Interviewer: The target is a beta-lactamase-inhibitor-like, PepSY-like domain-containing protein from Bacteroidota; the sequence shown may be one domain of it.
Target sequence: MKRFIIFLFAFPYILFAQDQLTFSDILKIKNQDIFLKTVIEKGYSEGNSTANKLYYGLGLSKDKSEATDWAEFTTLNSEFYFEQSNLEYVRKYSEGKCYYDQIVSEIKSTCEYNKVMKHSSNRNGSVNFTTYKCSGAKYKGYLGFAQVDGNGVLQLFPK
Starting binder sequence: MSEEEKKKEKLKMFKELMAFIKKNLKKRYKRQSKGKDKEEKKKLYQKFIKRFKFYYERHKPLLN

The two are predicted to dock like this:
């Protein structure tokens, strides 16, 4: 009885401290429902979404216009986007752990290189992404990565 | 290490983080402001000032 109670209180704290986006999470994003399930499970909160585009963020500001990390989903074409801020800081102060770097490493080692593709957005402007075709992905298209002004970005190119 | 030394280390870490953030926001502003008119540049600049303040307030607790 006593040991069971102590274990329950300790176990939840450990689980919440380790909940970061993974390559496996991304591969499973078939549609909007899976995207939402994924970001909610990772602790993202809804930002200022529109009819056409869902915005989710970690550490959202009061007016929801700023976050440390972003996740976005475009409803028309099932395009998704993830951003981790301040990679140099994360690398220096997180004991070398950086989920963007881990995901990029897995893309490079397990997926087939496609080509450099350009994507334009209000958030990042025009950016060149290194894109890959990942077998086993539930989404359609190519997964691209880039570093933009010290941030790590992942972008689905739906076709 | 003394409490004073711990406070100095936290201040150093915070200053380094904010310098990195400022540098990257300046790069992004410079890149995104190309080709914009004066009014668009002004609006963009205010957006980046707001973003810098957000990061400052979010990381300020590192000093505690």
């Amino acid at each position: 009885m006593k040991r069971f109670i102590i274990f329950l209180f300790a176990f939840p704290y450990i689980l919440f401290a380790q909940d970061q986006l993974t390559f496996s999470d991304i591969l499973k994003i078939k549609n909007q429902d899976i995207f939402l399930k994924t970001v909610i499970e990772k602790g993202y909160s809804e930002g200022n979404s529109t009819a056409n585009k869902l915005y989710y963020g970690l550490g959202l500001s009061k007016d929801k216009s700023e976050a440390t990390d972003w996740a976005e989903f475009t409803t028309l074409n099932s395009e998704f986007y993830f951003e981790q801020s301040n990679l140099e800081y994360v690398r220096k102060y997180s004991e070398g752990k950086c989920y963007y770097d881990q995901i990029v490493s897995e893309i490079k080692s397990t997926c087939e290189y496609n080509k450099v593709m350009k994507h334009s957005s209000n958030r990042n402007g025009s950016v060149n992404f290194t894109t890959y075709k990942c077998s086993g992905a539930k989404y359609k298209g190519y997964l691209g990565f880039a570093q933009v002004d010290g941030n790590g970005v992942l972008q689905l190119f739906p076709k | 290490m003394s409490e004073e030394e711990k406070k100095k280390e936290k201040l150093k870490m915070f200053k380094e983080l904010m310098a990195f953030i400022k540098k990257n926001l300046k790069k992004r502003y410079k890149r995104q402001s190309k080709g914009k008119d004066k009014e668009e540049k002004k609006k963009l600049y205010q957006k980046f000032i707001k973003r810098f303040k957000f990061y400052y307030e979010r990381h300020k607790p590192l000093l505690n």
Everything said here about structure and binding comes from computer predictions, not from laboratory measurements. The first design takes the starting binder as the parent sequence, meaning the best so far, and makes Arg31Leu/Gln32Lys/Arg58Val. Two of these sit near the end of the binder's helix 1 and one in helix 2. What happens?

Designer: Predicted binding is weaker, so the parent sequence stays. The model has no trustworthy placement for either binder, so no contact can be blamed. The three substitutions remove two positive charges and add one, and their effects can't be separated.

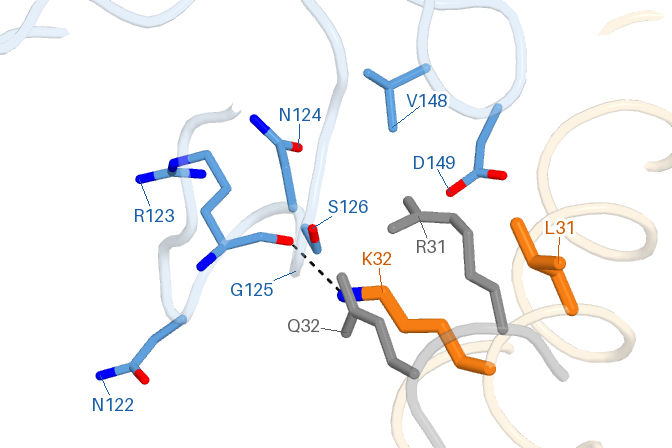
Close-up of Arg31Leu and Gln32Lys, old side chains gray, new ones orange and target residues blue, including Asn122, Arg123, Asn124 and Asp149. Only one of the repeated predictions is pictured each time, with dashes for its possible hydrogen bonds; the text follows the consensus of the predictions, so the two can differ.

Interviewer: Next is Met13Glu/Phe20Asn/Phe54Met. Positions 13 and 20 are in helix 1, 54 in helix 2. Two nonpolar side chains become charged or polar, and an aromatic one becomes flexible. How does it fare?

Designer: It loses ground: predicted binding is weaker, and nothing is carried forward. The placement is still too uncertain to name contacts. One possible reason is that Phe20Asn gives up nonpolar surface, but the design doesn't isolate it.

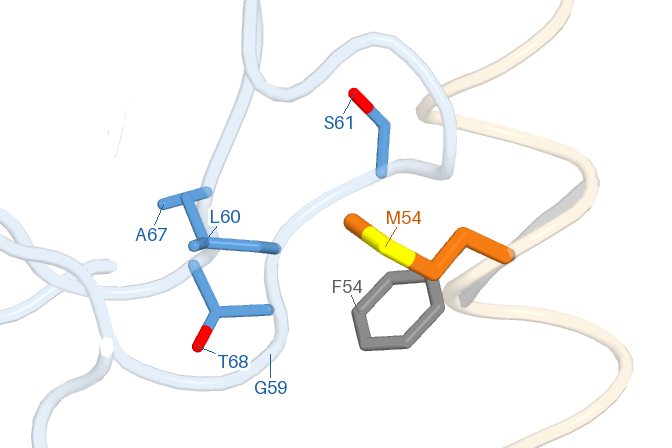
Close-up of Phe54Met, the old binder laid onto the new pose, with target residues Gly59, Leu60, Ser61, Ala67 and Thr68.

Interviewer: Phe54Met returns in the next design, now with Lys23Met and Arg28Lys in helix 1. The arginine keeps its positive charge, while Lys23 loses its own. Does the new company help?

Designer: No, predicted binding is again weaker than for the parent sequence, which stays. With no dependable pose, the contacts can't say which substitution is responsible.

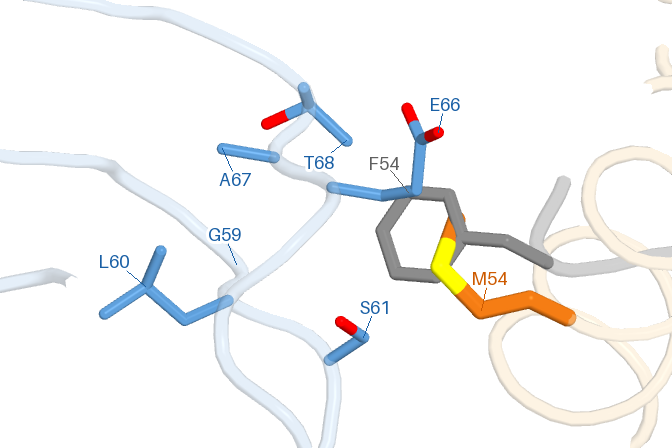
Close-up of Phe54Met, with target residues including Ser61, Glu66, Ala67 and Thr68.

Interviewer: Now a single substitution, Arg28Gln in helix 1. It removes a positive charge but keeps a long polar side chain. What does that do?

Designer: Almost nothing: predicted binding is about the same, and the parent sequence is kept. The model is unsure where either version sits, so this shows only that the starting binder's prediction doesn't depend on the charge at 28.

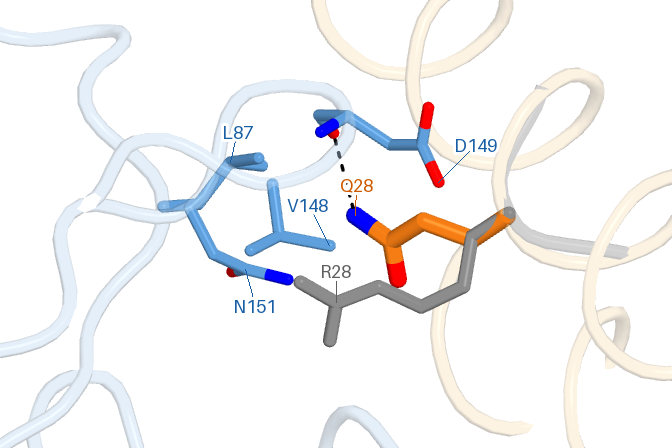
Close-up of Arg28Gln, the old binder laid onto the new pose, with target residues Leu87, Val148, Asp149 and Asn151.

Interviewer: Then charge changes on both helices: Glu16Leu in helix 1 swaps a negative charge for a nonpolar side chain, and Arg51Glu in helix 2 reverses a positive one. The result?

Designer: Weaker predicted binding, and neither substitution is kept. There is still no reliable set of contacts, and the pair can't be split, so the cause stays open.

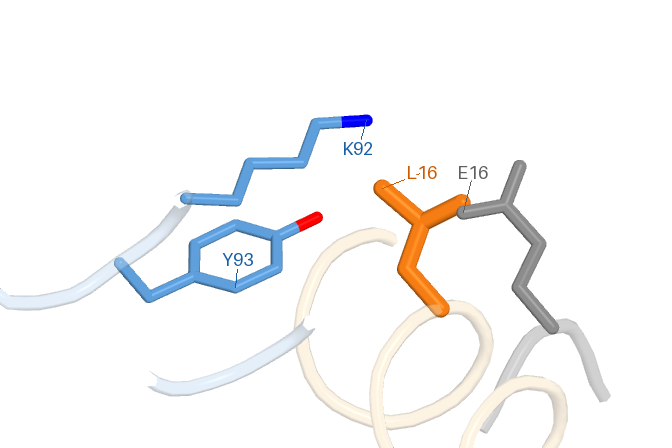
Close-up of Glu16Leu, with target residues Lys92 and Tyr93.

Interviewer: Phe54His comes alone. Histidine is also a ring, but smaller and more polar. Does it serve as well in helix 2?

Designer: It doesn't. Predicted binding is weaker, and Phe54 stays in the parent sequence. Because this is a single substitution, the loss belongs to position 54. The pose is too uncertain to show contacts, but the likely reason is that histidine offers less nonpolar surface than phenylalanine.

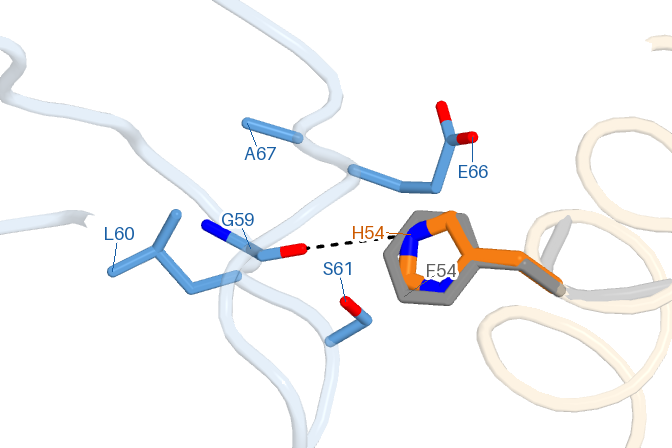
Close-up of Phe54His, the old binder laid onto the new pose, with target residues including Ser61, Glu66 and Ala67.

Interviewer: The next design puts a charge at the same position, Phe54Lys, and adds Glu16Tyr, an aromatic side chain in helix 1. Where does it land?

Designer: Below the parent sequence, which is unchanged: predicted binding is weaker. Contacts remain unresolved. Losing phenylalanine's nonpolar bulk may again be the reason, although Glu16Tyr could contribute.

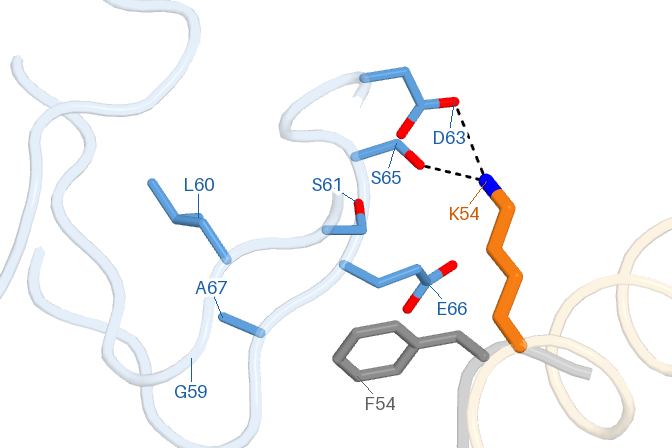
Close-up of Phe54Lys, with target residues including Ser61, Asp63, Glu66 and Ala67.

Interviewer: Asn24Gln/Arg31His stays within helix 1. The first lengthens a polar side chain; the second shortens a basic one and largely gives up its charge. Is that tolerated?

Designer: Not according to the prediction, which is weaker, so both are dropped. Without a settled pose there are no contacts to explain it, and either substitution could be the cause.

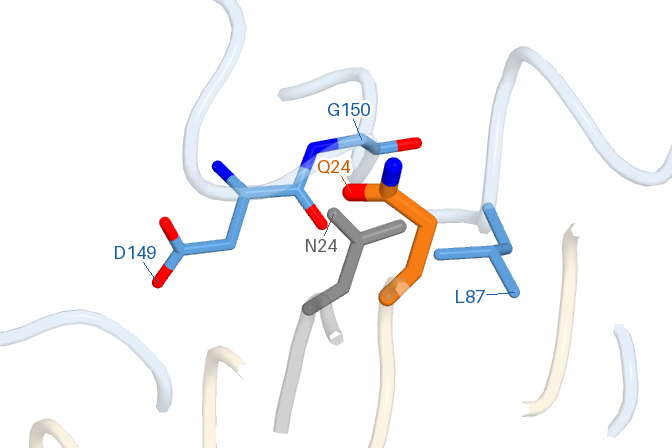
Close-up of Asn24Gln, with target residues Leu87, Asp149 and Gly150.

Interviewer: Positions 32 and 58 come back with different side chains, Gln32Leu/Arg58Ala. Both are now nonpolar, and 58 becomes small. What changes?

Designer: A great deal: predicted binding is far stronger, and both substitutions enter the parent sequence. The model now places the binder confidently. Leu32 only grazes the target's Asn122, Arg123, Asn124 and Gly125, and Ala58 has no lasting contact, so these two residues don't explain the size of the jump or divide the credit. Elsewhere, Phe54 lies against Ser61, Glu66, Ala67 and Thr68 of the target, while Arg28 and Arg51 form salt bridges with its Asp149 and Glu66.

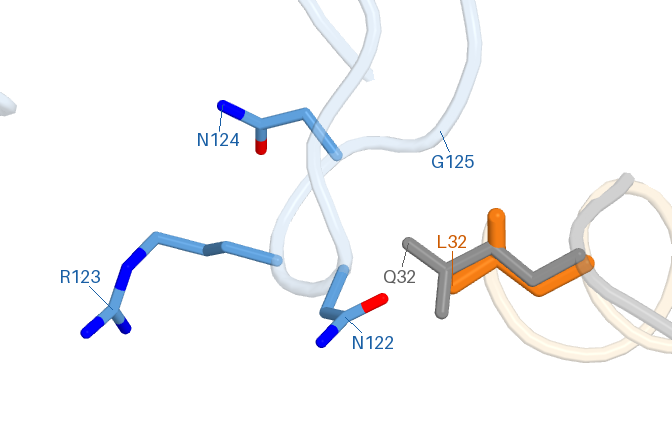
Close-up of Gln32Leu, with target residues Asn122, Arg123, Asn124 and Gly125.

Interviewer: On that new parent, Leu17Phe/Phe54Met enlarges a nonpolar side chain in helix 1 and replaces the helix 2 phenylalanine with methionine. How does the trade work out?

Designer: Badly: predicted binding is far weaker, and the parent sequence stands. Leu17 rests on the target's Tyr89; Phe17 keeps that and adds Asn86, which Ile21 now meets too. Met54 keeps Ser61 and Glu66 but loses Ala67 and Thr68. That lost nonpolar contact may matter, though Leu17Phe isn't ruled out.

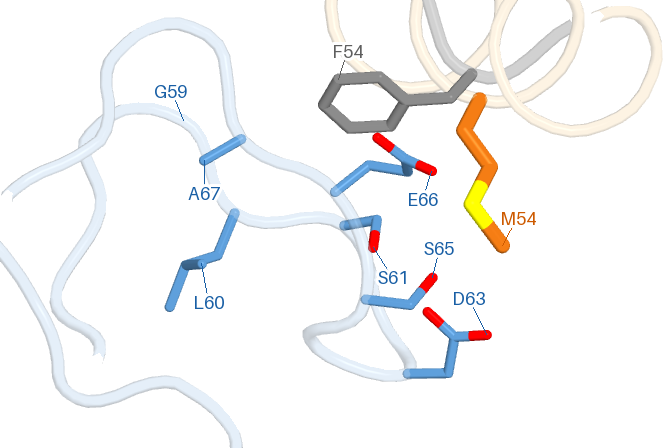
Close-up of Phe54Met, with target residues including Ser61, Glu66 and Ala67.

Interviewer: Leu17Tyr/Arg28Tyr/Arg51His puts a tyrosine at two helix 1 positions and a histidine in helix 2. Can these side chains replace the originals?

Designer: Apparently not together. Predicted binding is far weaker, and the confident placement disappears. In the parent sequence, Arg28 pairs with the target's Asp149 and hydrogen-bonds to Asn124 and to the backbone of Arg123 and Val148, while Arg51 pairs with Glu66. A likely reason is the loss of positive charge facing those acidic residues, but Leu17Tyr changes at the same time. The parent is kept.

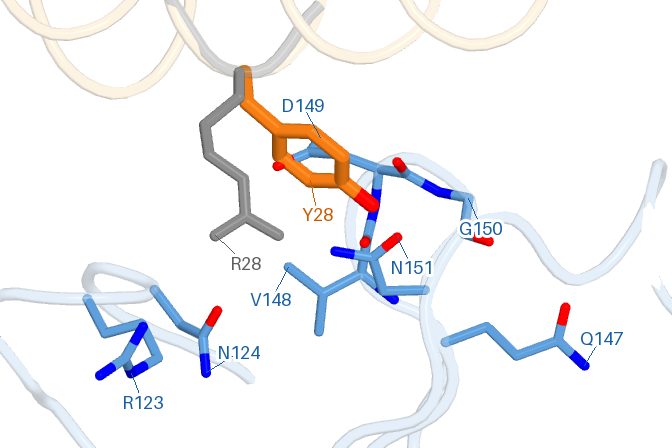
Close-up of Arg28Tyr, the variant laid onto the earlier design's pose, with target residues including Arg123, Asn124, Val148 and Asp149.

Interviewer: Now Leu17Trp/Leu32Ile/Tyr55Leu: a large aromatic at 17, a branched side chain at 32, and a nonpolar one for tyrosine in helix 2. What does the model say?

Designer: Predicted binding drops by a wide margin, so none of the three is kept. Some contacts grow: Trp17 touches the target's Tyr93 as well as Tyr89, and Ile32 sits more firmly on Asn124. Leu55, however, trades Thr68 for a slight touch on Asn86. Glu16 loses its salt bridge with Lys92 and its hydrogen bond to Tyr93, and Lys23 loses its pairing with Glu88. Those lost polar contacts may outweigh the gains, but the design can't say which substitution causes them.

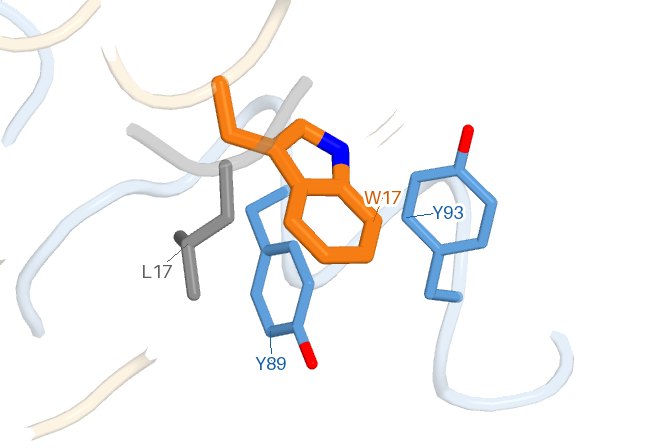
Close-up of Leu17Trp, with target residues Tyr89 and Tyr93.

Interviewer: Ile21Gln/Arg51Leu makes a nonpolar helix 1 position polar and a charged helix 2 position nonpolar. Stronger or weaker?

Designer: Neither; predicted binding is roughly level, and the parent sequence is retained. Gln21 settles against the target's Asn86, which Ile21 only brushes. Leu51 still lies against Glu66 but can't keep arginine's salt bridge. That bridge therefore doesn't look decisive alone, unless Gln21 is making up for its loss.

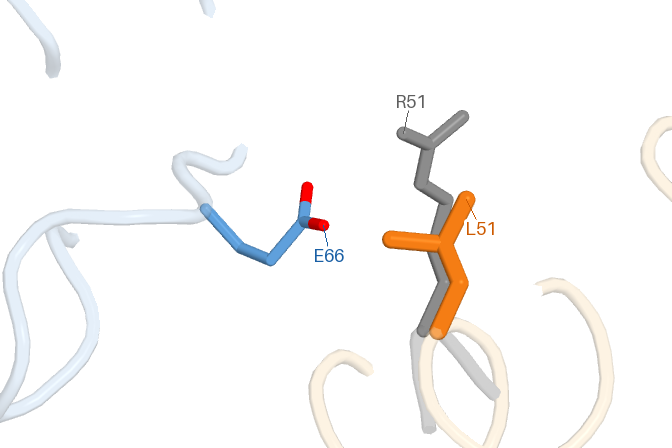
Close-up of Arg51Leu, with target residue Glu66.

Interviewer: Phe20Ser/Phe54Leu shrinks an aromatic side chain on each helix, one to a small polar residue and one to a nonpolar residue. Does the interface hold?

Designer: Only in part: predicted binding is weaker, and both phenylalanines stay. Phe20 sits on the target's Glu88 and Tyr89, whereas Ser20 merely skims Asn86 and Tyr89. Leu54 keeps Ser61 and Glu66 but loses Ala67 and Thr68. Tyr55 gains a hydrogen bond to the backbone of Ala67, and His59 reaches Thr68. The likely reason is less nonpolar surface, with the two positions inseparable here.

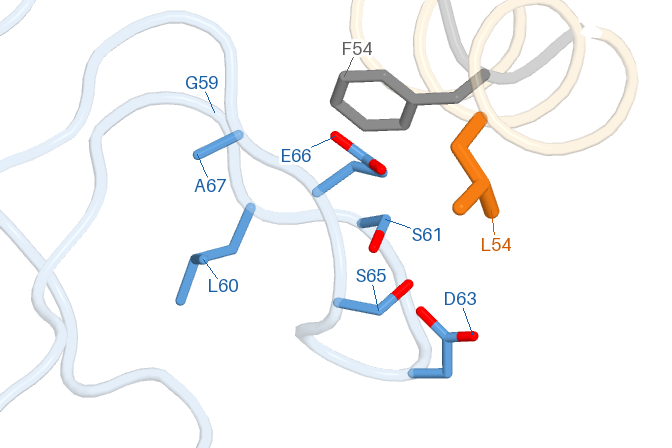
Close-up of Phe54Leu, with target residues including Ser61, Glu66 and Ala67.

Interviewer: Tyr55Leu is now tried by itself, removing a ring and a hydroxyl from helix 2. What is its own effect?

Designer: Predicted binding is stronger, and Leu55 joins the parent sequence. It touches the target's Thr68 just as Tyr55 does, so the direct contact doesn't explain the gain. Around it, Leu17 reaches Asn86 and Arg51 hydrogen-bonds to the backbone of Ala67, while Arg28 loses its bond to the backbone of Val148 and Arg51 no longer rests on Glu66. It also suggests that Tyr55Leu isn't what sinks the earlier triple design.

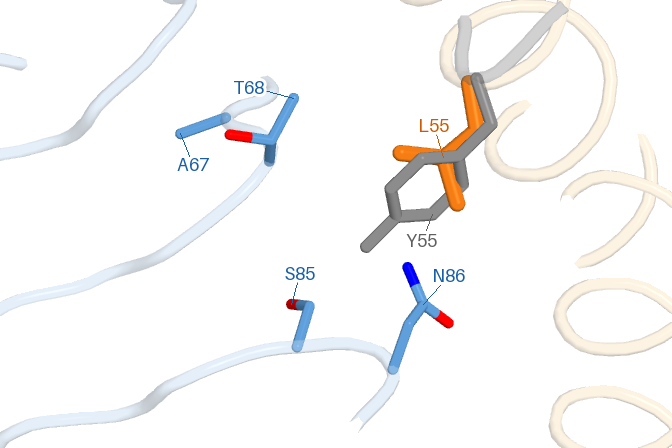
Close-up of Tyr55Leu, with target residues Ala67, Thr68, Ser85 and Asn86.

Interviewer: Phe20Lys/Lys27Glu moves charge along helix 1. Lys20 would face the target's acidic Glu88. Does that opposite charge pay off?

Designer: Not in this prediction, which is weaker, so the parent sequence remains. Lys20 barely meets Glu88 and loses Tyr89, and Glu27 loses the light contact Lys27 has with Asp149 and Gly150. Lys50 gains a salt bridge with Asp63, and Arg51 leans on Glu66, but Glu16 loses its links to Lys92 and Tyr93, and Leu17 leaves Asn86. Losing nonpolar surface at 20 is a plausible reason, not an isolated one.

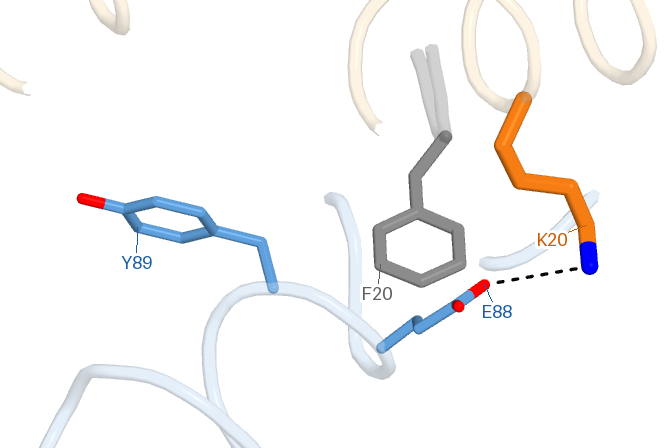
Close-up of Phe20Lys, with target residues Glu88 and Tyr89.

Interviewer: Met13Arg/Phe20Leu/Asn24Gly changes three helix 1 positions: one gains a positive charge, one stays nonpolar, and one loses its side chain. What does the model make of it?

Designer: Predicted binding is stronger, and all three are carried forward. Arg13 touches the target's Tyr89 and Tyr93, where Met13 meets only Tyr93. Leu20 keeps Glu88 and Tyr89, while Gly24 has just a faint contact with Asp149. Glu16 now rests on Lys92 and Ile21 on Asn86, though Lys23 loses its salt bridge with Glu88. Arginine's longer side chain may explain the wider contact at 13, but the gain belongs to the trio.

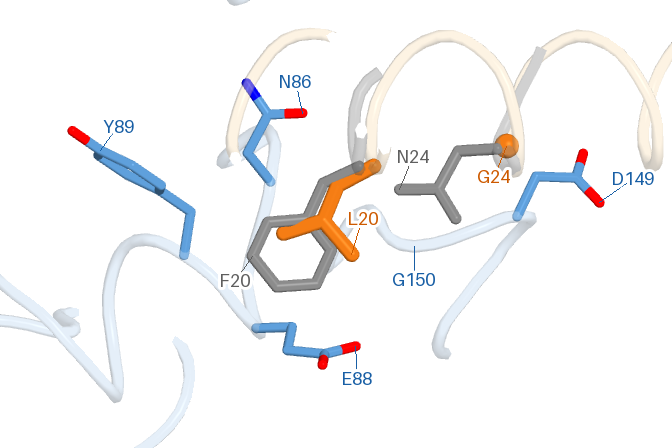
Close-up of Phe20Leu and Asn24Gly, with target residues including Asn86, Glu88, Tyr89 and Asp149.

Interviewer: Which design stands as the overall best, and what does it contain?

Designer: This latest one. It carries Met13Arg/Phe20Leu/Asn24Gly/Gln32Leu/Tyr55Leu/Arg58Ala, and its predicted binding is far stronger than the starting binder's.
Final binder sequence: MSEEEKKKEKLKRFKELMALIKKGLKKRYKRLSKGKDKEEKKKLYQKFIKRFKFLYEAHKPLLN

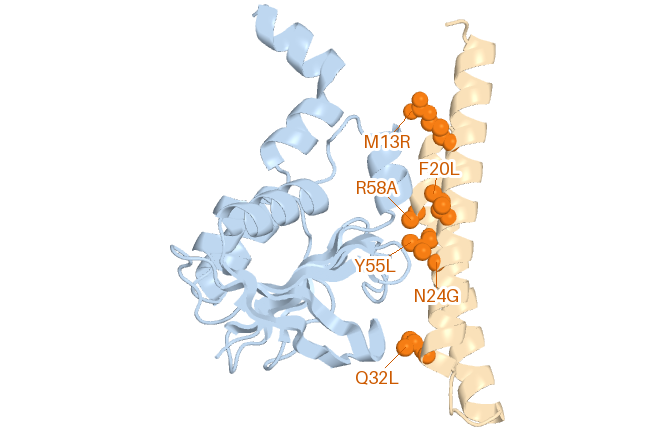
The whole final complex, target pale blue and binder pale orange, with side chains that differ from the start as orange spheres.

Interviewer: What, then, does this target want from a binder?

Designer: The predictions favor two helices with different jobs. On helix 1, positions 17 and 20 want nonpolar side chains against the target's Asn86, Glu88 and Tyr89. Leucine is the best choice found at both. Phenylalanine, tyrosine and tryptophan at 17 all appear in much weaker designs, though never alone, and the polar or charged choices at 20 also fall in weaker ones. Glu16 suits Lys92 and Tyr93, and Arg13 lies across Tyr89 and Tyr93.

Toward the end of that helix, Arg28 and Arg31 both pair with the target's Asp149 and hydrogen-bond nearby, so positive charge fits. The evidence is mixed at 28, where glutamine changes nothing in the starting binder, and the weaker designs altering 31 also change other positions. Leu32 arrives with the largest gain, but shares it with Ala58.

On helix 2, Phe54 is the clearest position to protect. It covers Ser61, Glu66, Ala67 and Thr68, histidine alone weakens the prediction, and methionine, lysine and leucine appear only in weaker designs. Leu55 beside it is a gain on its own. Arg51 suits Glu66 and the backbone of Ala67, but leucine there, tested alongside Ile21Gln, costs nothing visible.

What the predictions advise against is trading nonpolar surface at 20 or 54 for polarity or charge, and assuming that a bigger side chain or an extra contact means stronger binding.